# Side-chain replacements in a minibinder against ATP synthase subunit delta

The binder covered a mostly helical surface of ATP synthase subunit delta from Alphaproteobacteria, where nonpolar side chains lie among charged ones and beside a short loop. The 65-residue starting design met this surface with its first and third helices. All structures and binding outcomes described here were computed, and none was measured.

Target sequence: MIQTSETAQRYARALFELAQDKGDLATIHKDFRAFAALIKTSADLRKLLDSPAFSRDVKVSALAEIAKKAGYSPLFGKFLGTMATNGRANDILGAEFAFDQFYAKQRGVQRAIVRTAKEMTGAEKSRIESLLARVVGGDVELTSEVDPSLIGGIQLRLGSKLVDASVAKKLERMNTVMKGA

Starting binder sequence: SPSPVYDESDPEAMNRLLSEALRLADEDPEEALEMLRDLAERSTGIFRAGARLLYREILEAYRRQ

Folding the sequences together gives this model.
Amino acid sequence: MIQTSETAQRYARALFELAQDKGDLATIHKDFRAFAALIKTSADLRKLLDSPAFSRDVKVSALAEIAKKAGYSPLFGKFLGTMATNGRANDILGAEFAFDQFYAKQRGVQRAIVRTAKEMTGAEKSRIESLLARVVGGDVELTSEVDPSLIGGIQLRLGSKLVDASVAKKLERMNTVMKGA
Amino acid sequence: SPSPVYDESDPEAMNRLLSEALRLADEDPEEALEMLRDLAERSTGIFRAGARLLYREILEAYRRQ
């Protein structure tokens, strides 16, 4: 589970505001998600970002090369360099999480994570998205995860909070219908 | 325990070599790649990991040009 520091949130907010002023939010969001995916899949990149053995200059230059290879926006490339220059390269993943939350709220879209014991079908996912949209009064972007240890249950997280009992009860009814076919 | 290394006890030298390879990435990517490959083969631990990462990143960028 990714943890976001107060520092990471401040960097993400600054980037979000600059991207918004320049009309670049969608581009920066795409680039940031791509880089976060690279961190999650590359142990060597995580070591580069996290280890104090690498100088800040090496981290800054490496991030610039990665951004060039990937074709990231100059604003996003500069952002990565700024975090590394300030000794915060290890906070970049937390900053992505915070930026993603700011971006979702700006679109009027709430993010939700649903965990089930078995993979949901597209139809099941759509039904849950519709239910949540009615509850929150806006669009919901649902991410589904499989956790086999959940026996007959559903976990729902909306943003950073657990959902109230009335939503959980409705989802459990939907989960029972999906199992029973 | 023994470490095969350029200067086994000098992380500043290792960081300078990595920085130099990165500086060359645009101007002379073939030399940068050779330096990083050599560094990865002759280093262990964290600097080997860094050299391998940068080798792959620069190689892919070079191939796209």

Each variant was made from the running best, initially the starting design, and compared with it. All replacements were in the binder.

## Isoleucine 46 to valine

Changing isoleucine 46 to valine, in helix 3, improved predicted binding, and this variant became the running best. Both side chains rested against target Lys47, Ser51 and Phe54, so the contacts did not explain the gain.

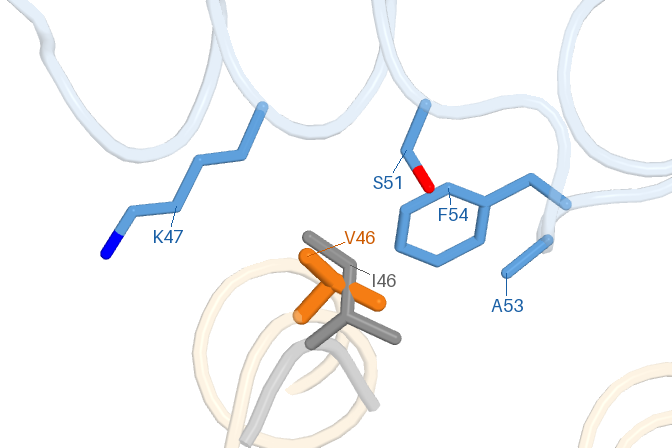
Isoleucine 46 to valine beside target Lys47, Ser51, Ala53 and Phe54, with the old side chain gray, the new one orange and target residues blue. The close-ups each come from a single predicted structure, whose polar contacts are dashed; some don't hold up in repeat predictions, and the text doesn't count them.

## Leucine 18 to glutamine and aspartate 26 to threonine

With leucine 18 to glutamine and aspartate 26 to threonine, both in helix 1, predicted binding was sharply reduced, and the pair was dropped. Leu18 had covered target Phe54 and Val58, while Asp26 had formed a salt bridge with target Lys68. The variant could not be placed reliably on the target. A polar amide may suit that nonpolar patch poorly, but the replacements were not separated.

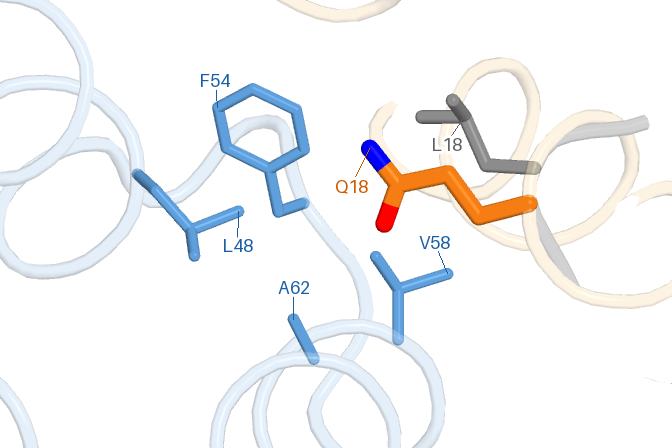
Leucine 18 to glutamine, laid onto the earlier design's pose, with target Leu48, Phe54, Val58 and Ala62.

## Alanine 25 to glutamine and alanine 61 to glutamate

The variant combining alanine 25 to glutamine (helix 1) and alanine 61 to glutamate (helix 3) came out behind in the prediction and was discarded. Position 25 only grazed target Glu65 before and after. Glu61 exchanged alanine's contact with target Lys69 for a salt bridge to Lys68, but also lay near target Glu65, where repulsion may have offset that attraction.

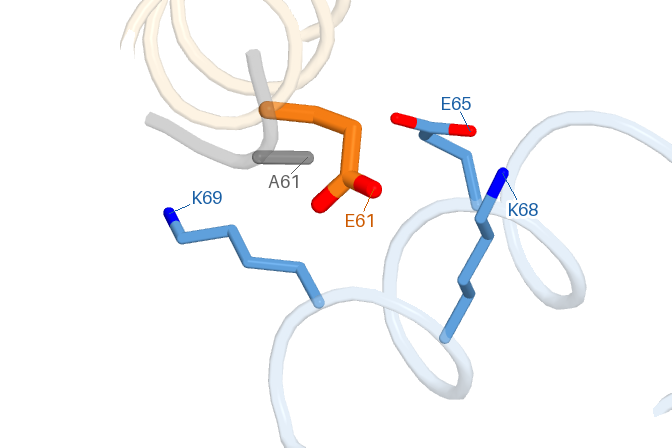
Alanine 61 to glutamate with target Glu65, Lys68 and Lys69.

## Leucine 54 to tyrosine

The predicted effect of leucine 54 to tyrosine, in helix 3, was strongly negative, and leucine stayed. Leu54 had sat against target Ala62, whereas the variant had no dependable binding orientation. The ring's bulk or its hydroxyl may have been hard to accommodate.

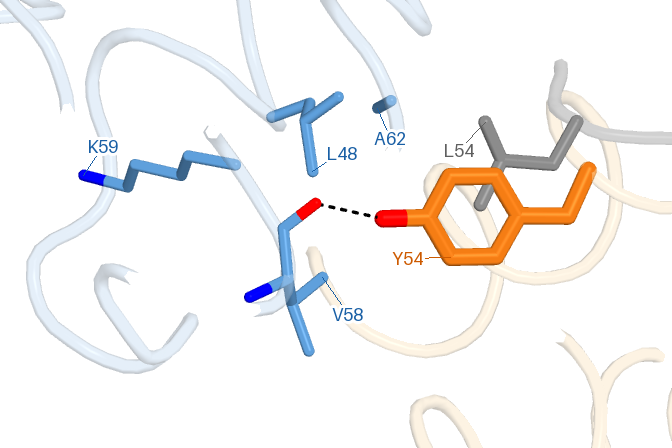
Leucine 54 to tyrosine with target Leu48, Val58, Lys59 and Ala62.

## Leucine 54 to phenylalanine

Leucine 54 to phenylalanine also fell far behind in the prediction and was set aside. The placement of the binder again became uncertain. Since phenylalanine lacks the hydroxyl, ring size or shape was the likelier difficulty opposite target Ala62.

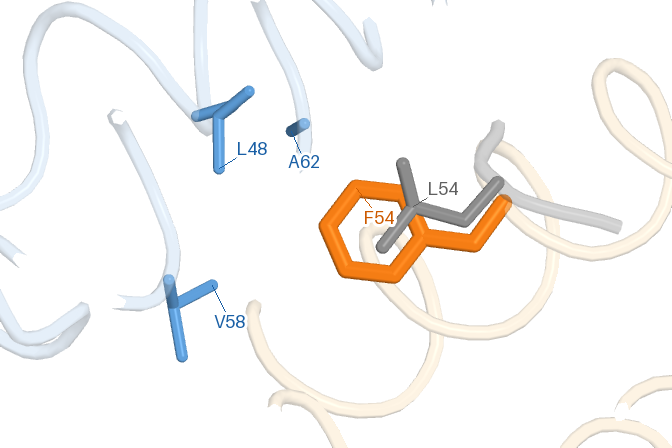
Leucine 54 to phenylalanine with target Leu48, Val58 and Ala62.

## Aspartate 26 to serine and glutamate 57 to isoleucine

The modelled interface improved with aspartate 26 to serine and glutamate 57 to isoleucine, and both were carried forward. Ser26 only brushed target Lys68, giving up the salt bridge but also removing a negative charge near target Glu65. In helix 3, Ile57 still lay against target Ile66 and Lys69, without glutamate's salt bridge to the latter. Binder Ile58 lost contact with target Glu65. Less repulsion or a more nonpolar partner for Ile66 could have accounted for the gain.

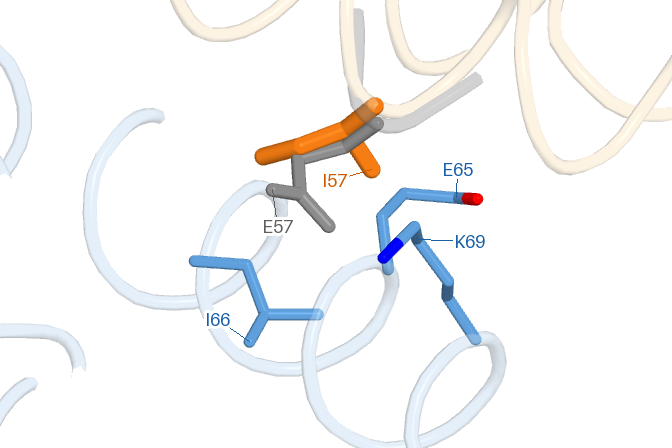
Glutamate 57 to isoleucine with target Glu65, Ile66 and Lys69.

## Phenylalanine 47 to tryptophan and leucine 54 to tryptophan

Together, phenylalanine 47 to tryptophan and leucine 54 to tryptophan greatly reduced predicted binding, and neither was kept. Trp47, in helix 3, retained the contacts with target Ala53 and Phe54. Trp54 reached target Leu48 and Val58 as well as Ala62, while binder Leu22 lost its contact with Ala62. Crowding at position 54 would fit the earlier aromatic variants, although Trp47 may have contributed.

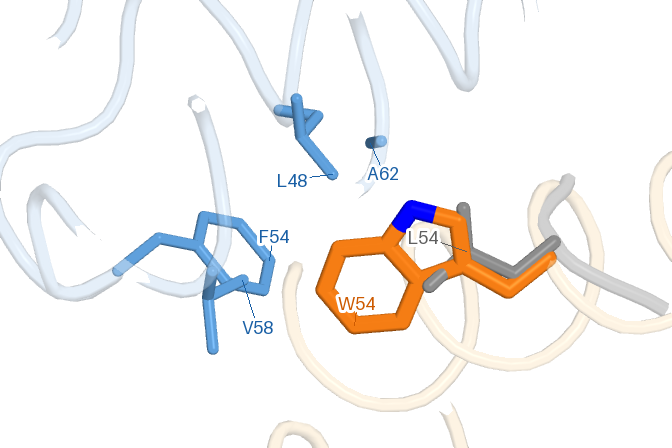
Leucine 54 to tryptophan with target Leu48, Phe54, Val58 and Ala62.

## Leucine 22 to lysine

Replacing leucine 22 with lysine, in helix 1, made the modelled interface deteriorate severely, so leucine remained. Leu22 had lain across target Ser61, Ala62 and Glu65; with lysine, no reliable arrangement of the complex emerged. Despite the nearby glutamate, this site appeared to need nonpolar packing more than a complementary charge.

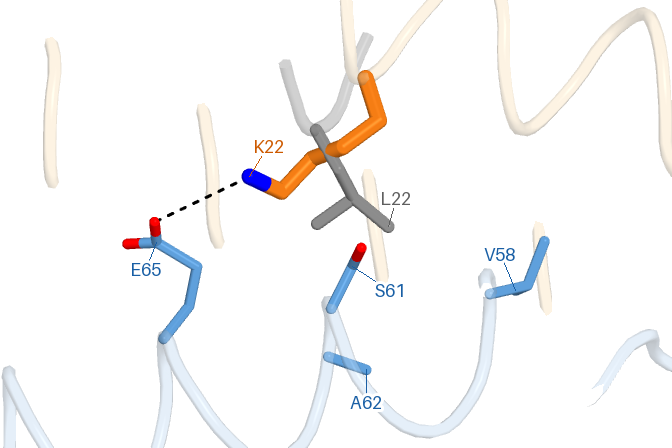
Leucine 22 to lysine with target Val58, Ser61, Ala62 and Glu65.

## Valine 46 to histidine and leucine 53 to phenylalanine

Predicted binding was reduced by valine 46 to histidine combined with leucine 53 to phenylalanine, and the running best stood. His46 kept valine's contacts with target Ser51 and Phe54 and added a hydrogen bond to Ser51. Phe53, in helix 3, still met target Asp44 and Leu45 but exchanged Leu48 for Ile66. These contacts alone did not identify the costly replacement.

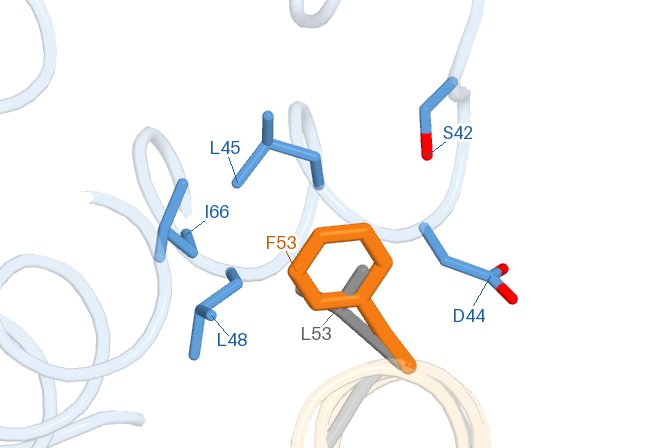
Leucine 53 to phenylalanine, in the variant with histidine 46, with target Ser42, Asp44, Leu45, Leu48 and Ile66.

## Leucine 53 to phenylalanine

On its own, leucine 53 to phenylalanine had a positive predicted effect and joined the running best. The ring kept target Asp44 and Leu45 and extended to Leu38, Ser42 and Ile66, apparently filling space that leucine had left open. Binder Leu54 took over the contact with target Leu48, while binder Ile57 lost target Ile66. This result implicated His46 in the preceding loss, despite its hydrogen bond.

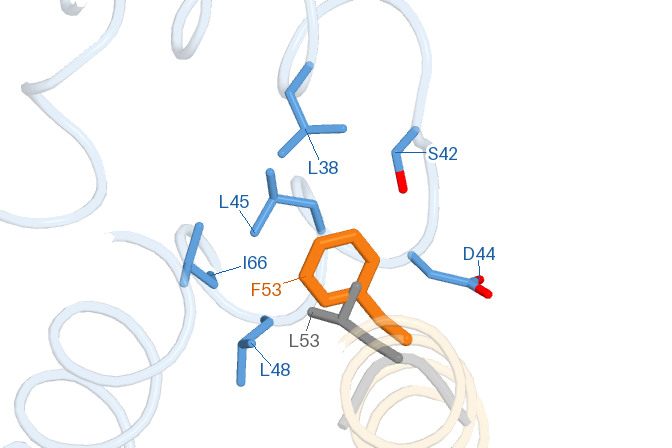
Leucine 53 to phenylalanine with target Leu38, Ser42, Asp44, Leu45, Leu48 and Ile66.

## Valine 46 to proline and isoleucine 57 to phenylalanine

The pair valine 46 to proline and isoleucine 57 to phenylalanine came out ahead in the prediction and was adopted. Pro46 stayed against target Lys47 and Phe54 and traded Ser51 for Ala53. Where Ile57 had met only target Lys69, Phe57 also reached Leu38 and Ile66. Either the compact proline or the wider nonpolar coverage may have helped.

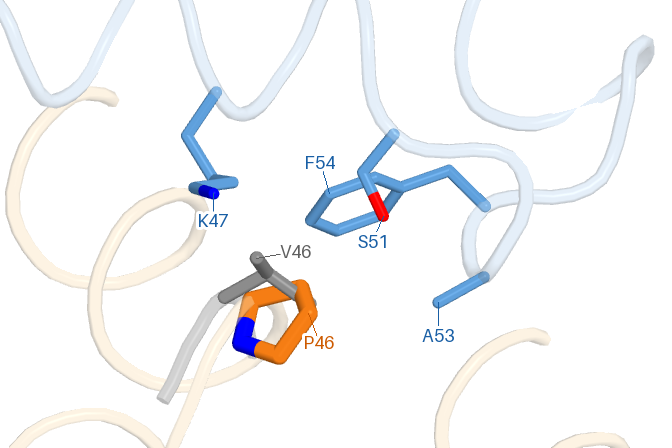
Valine 46 to proline with target Lys47, Ser51, Ala53 and Phe54.

## Phenylalanine 47 to glutamate

Phenylalanine 47 to glutamate caused a large reduction in predicted binding and was rejected. The ring had packed against target Ala53 and Phe54, which glutamate scarcely reached. A carboxylate was presumably a poor substitute on this nonpolar part of the loop.

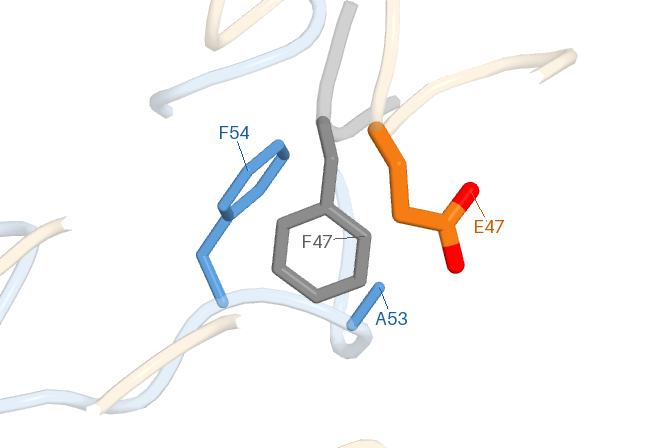
Phenylalanine 47 to glutamate with target Ala53 and Phe54.

## Valine 5 to glutamate and serine 19 to lysine

After valine 5 to glutamate and serine 19 to lysine, predicted binding was essentially unchanged, and neither was retained. Position 5, in a loop, made no consistent target contact in either form. In helix 1, Ser19 had skimmed target Val58, whereas Lys19 formed a salt bridge with target Asp57. Such ion pairs often add little when exposed to water.

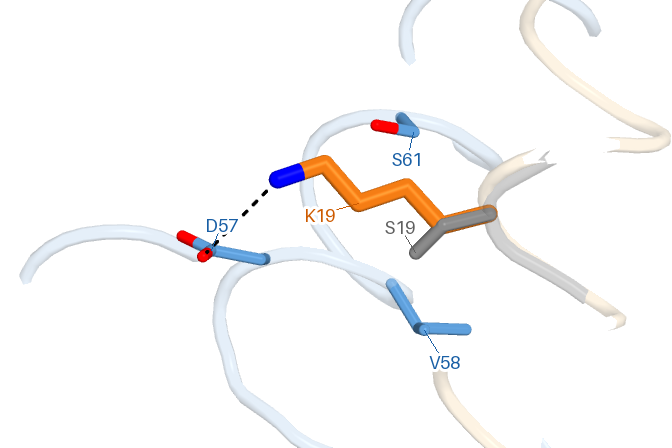
Serine 19 to lysine with target Asp57, Val58 and Ser61.

## Leucine 22 to isoleucine and methionine 35 to isoleucine

The predicted effect of leucine 22 to isoleucine with methionine 35 to isoleucine was about neutral, leaving the running best in place. Ile22 preserved the contacts with target Ser61, Ala62 and Glu65, consistent with a need for an aliphatic side chain there. Position 35, in helix 2, had no lasting target contact before or after.

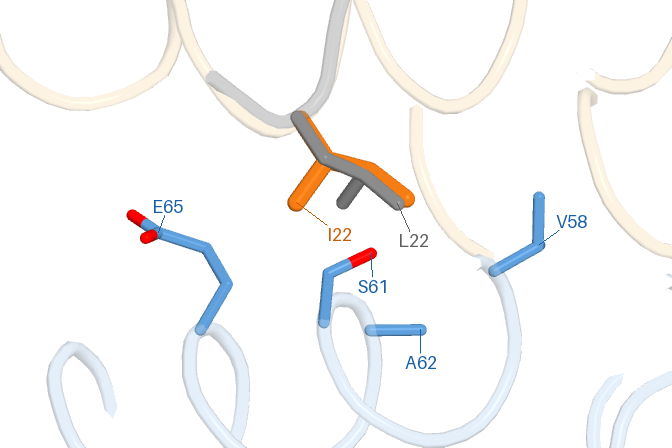
Leucine 22 to isoleucine with target Val58, Ser61, Ala62 and Glu65.

## Asparagine 15 to glycine and arginine 56 to glutamate

The modelled interface deteriorated greatly with asparagine 15 to glycine and arginine 56 to glutamate, and both were discarded. Asn15, in helix 1, had hydrogen-bonded to the backbone of target Ala53 and Ser55 and rested on Phe54, Ser55 and Val58. Glycine kept only a faint contact with Val58. In helix 3, Glu56 lost arginine's salt bridge to target Asp44, although binder Leu54 gained target Ile66. Either loss could have been responsible.

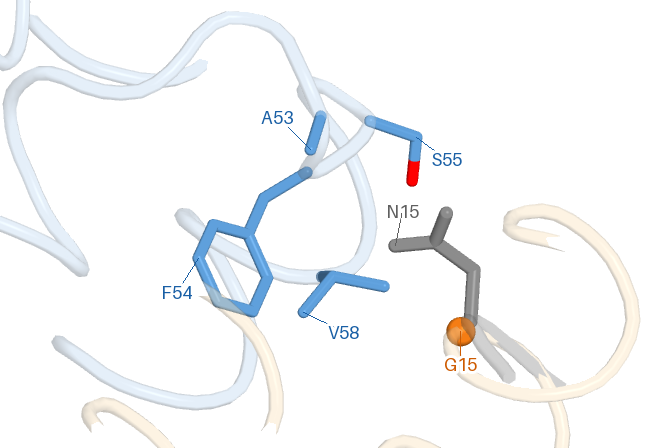
Asparagine 15 to glycine with target Ala53, Phe54, Ser55 and Val58.

## The final design

The best design overall carried aspartate 26 to serine, isoleucine 46 to proline, leucine 53 to phenylalanine and glutamate 57 to phenylalanine. Its predicted binding was far better than that of the start, and its interface was modelled with confidence. In this complex, binder Ser26 hydrogen-bonded to target Lys68 and Lys69.

Final binder sequence: SPSPVYDESDPEAMNRLLSEALRLASEDPEEALEMLRDLAERSTGPFRAGARFLYRFILEAYRRQ

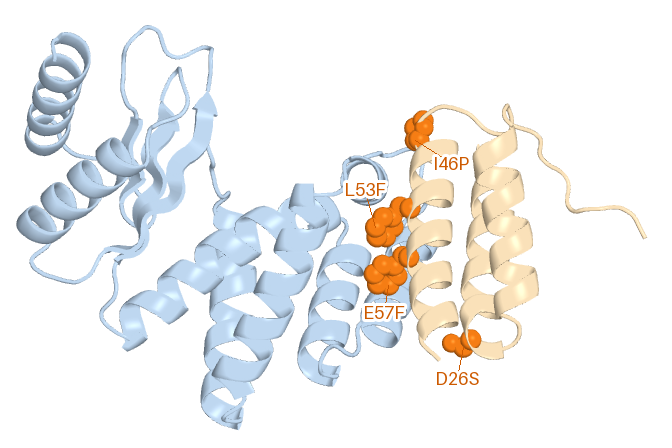
The whole final complex, with the target pale blue, the binder pale orange and side chains that differ from the start as orange spheres.

## What the target wants from a binder

The predictions favored nonpolar side chains sized to each site. Phenylalanines at binder positions 53 and 57 covered target Leu38 and Ile66, while target Ala62 was best met by leucine at 54 and leucine or isoleucine at 22. Around target Phe54, the favored designs had Leu18, Phe47 and a compact valine or proline at 46. Binder Asn15 bonded to the loop backbone, Arg52 and Arg56 paired with target Asp44, and a neutral serine occupied 26, although none of these was tested alone.

The predictions disfavored aromatic rings at binder position 54, lysine at 22, glutamate at 47 and probably histidine at 46. Acidic side chains near target Glu65 were also suspect, and an added salt bridge or hydrogen bond did not guarantee better predicted binding.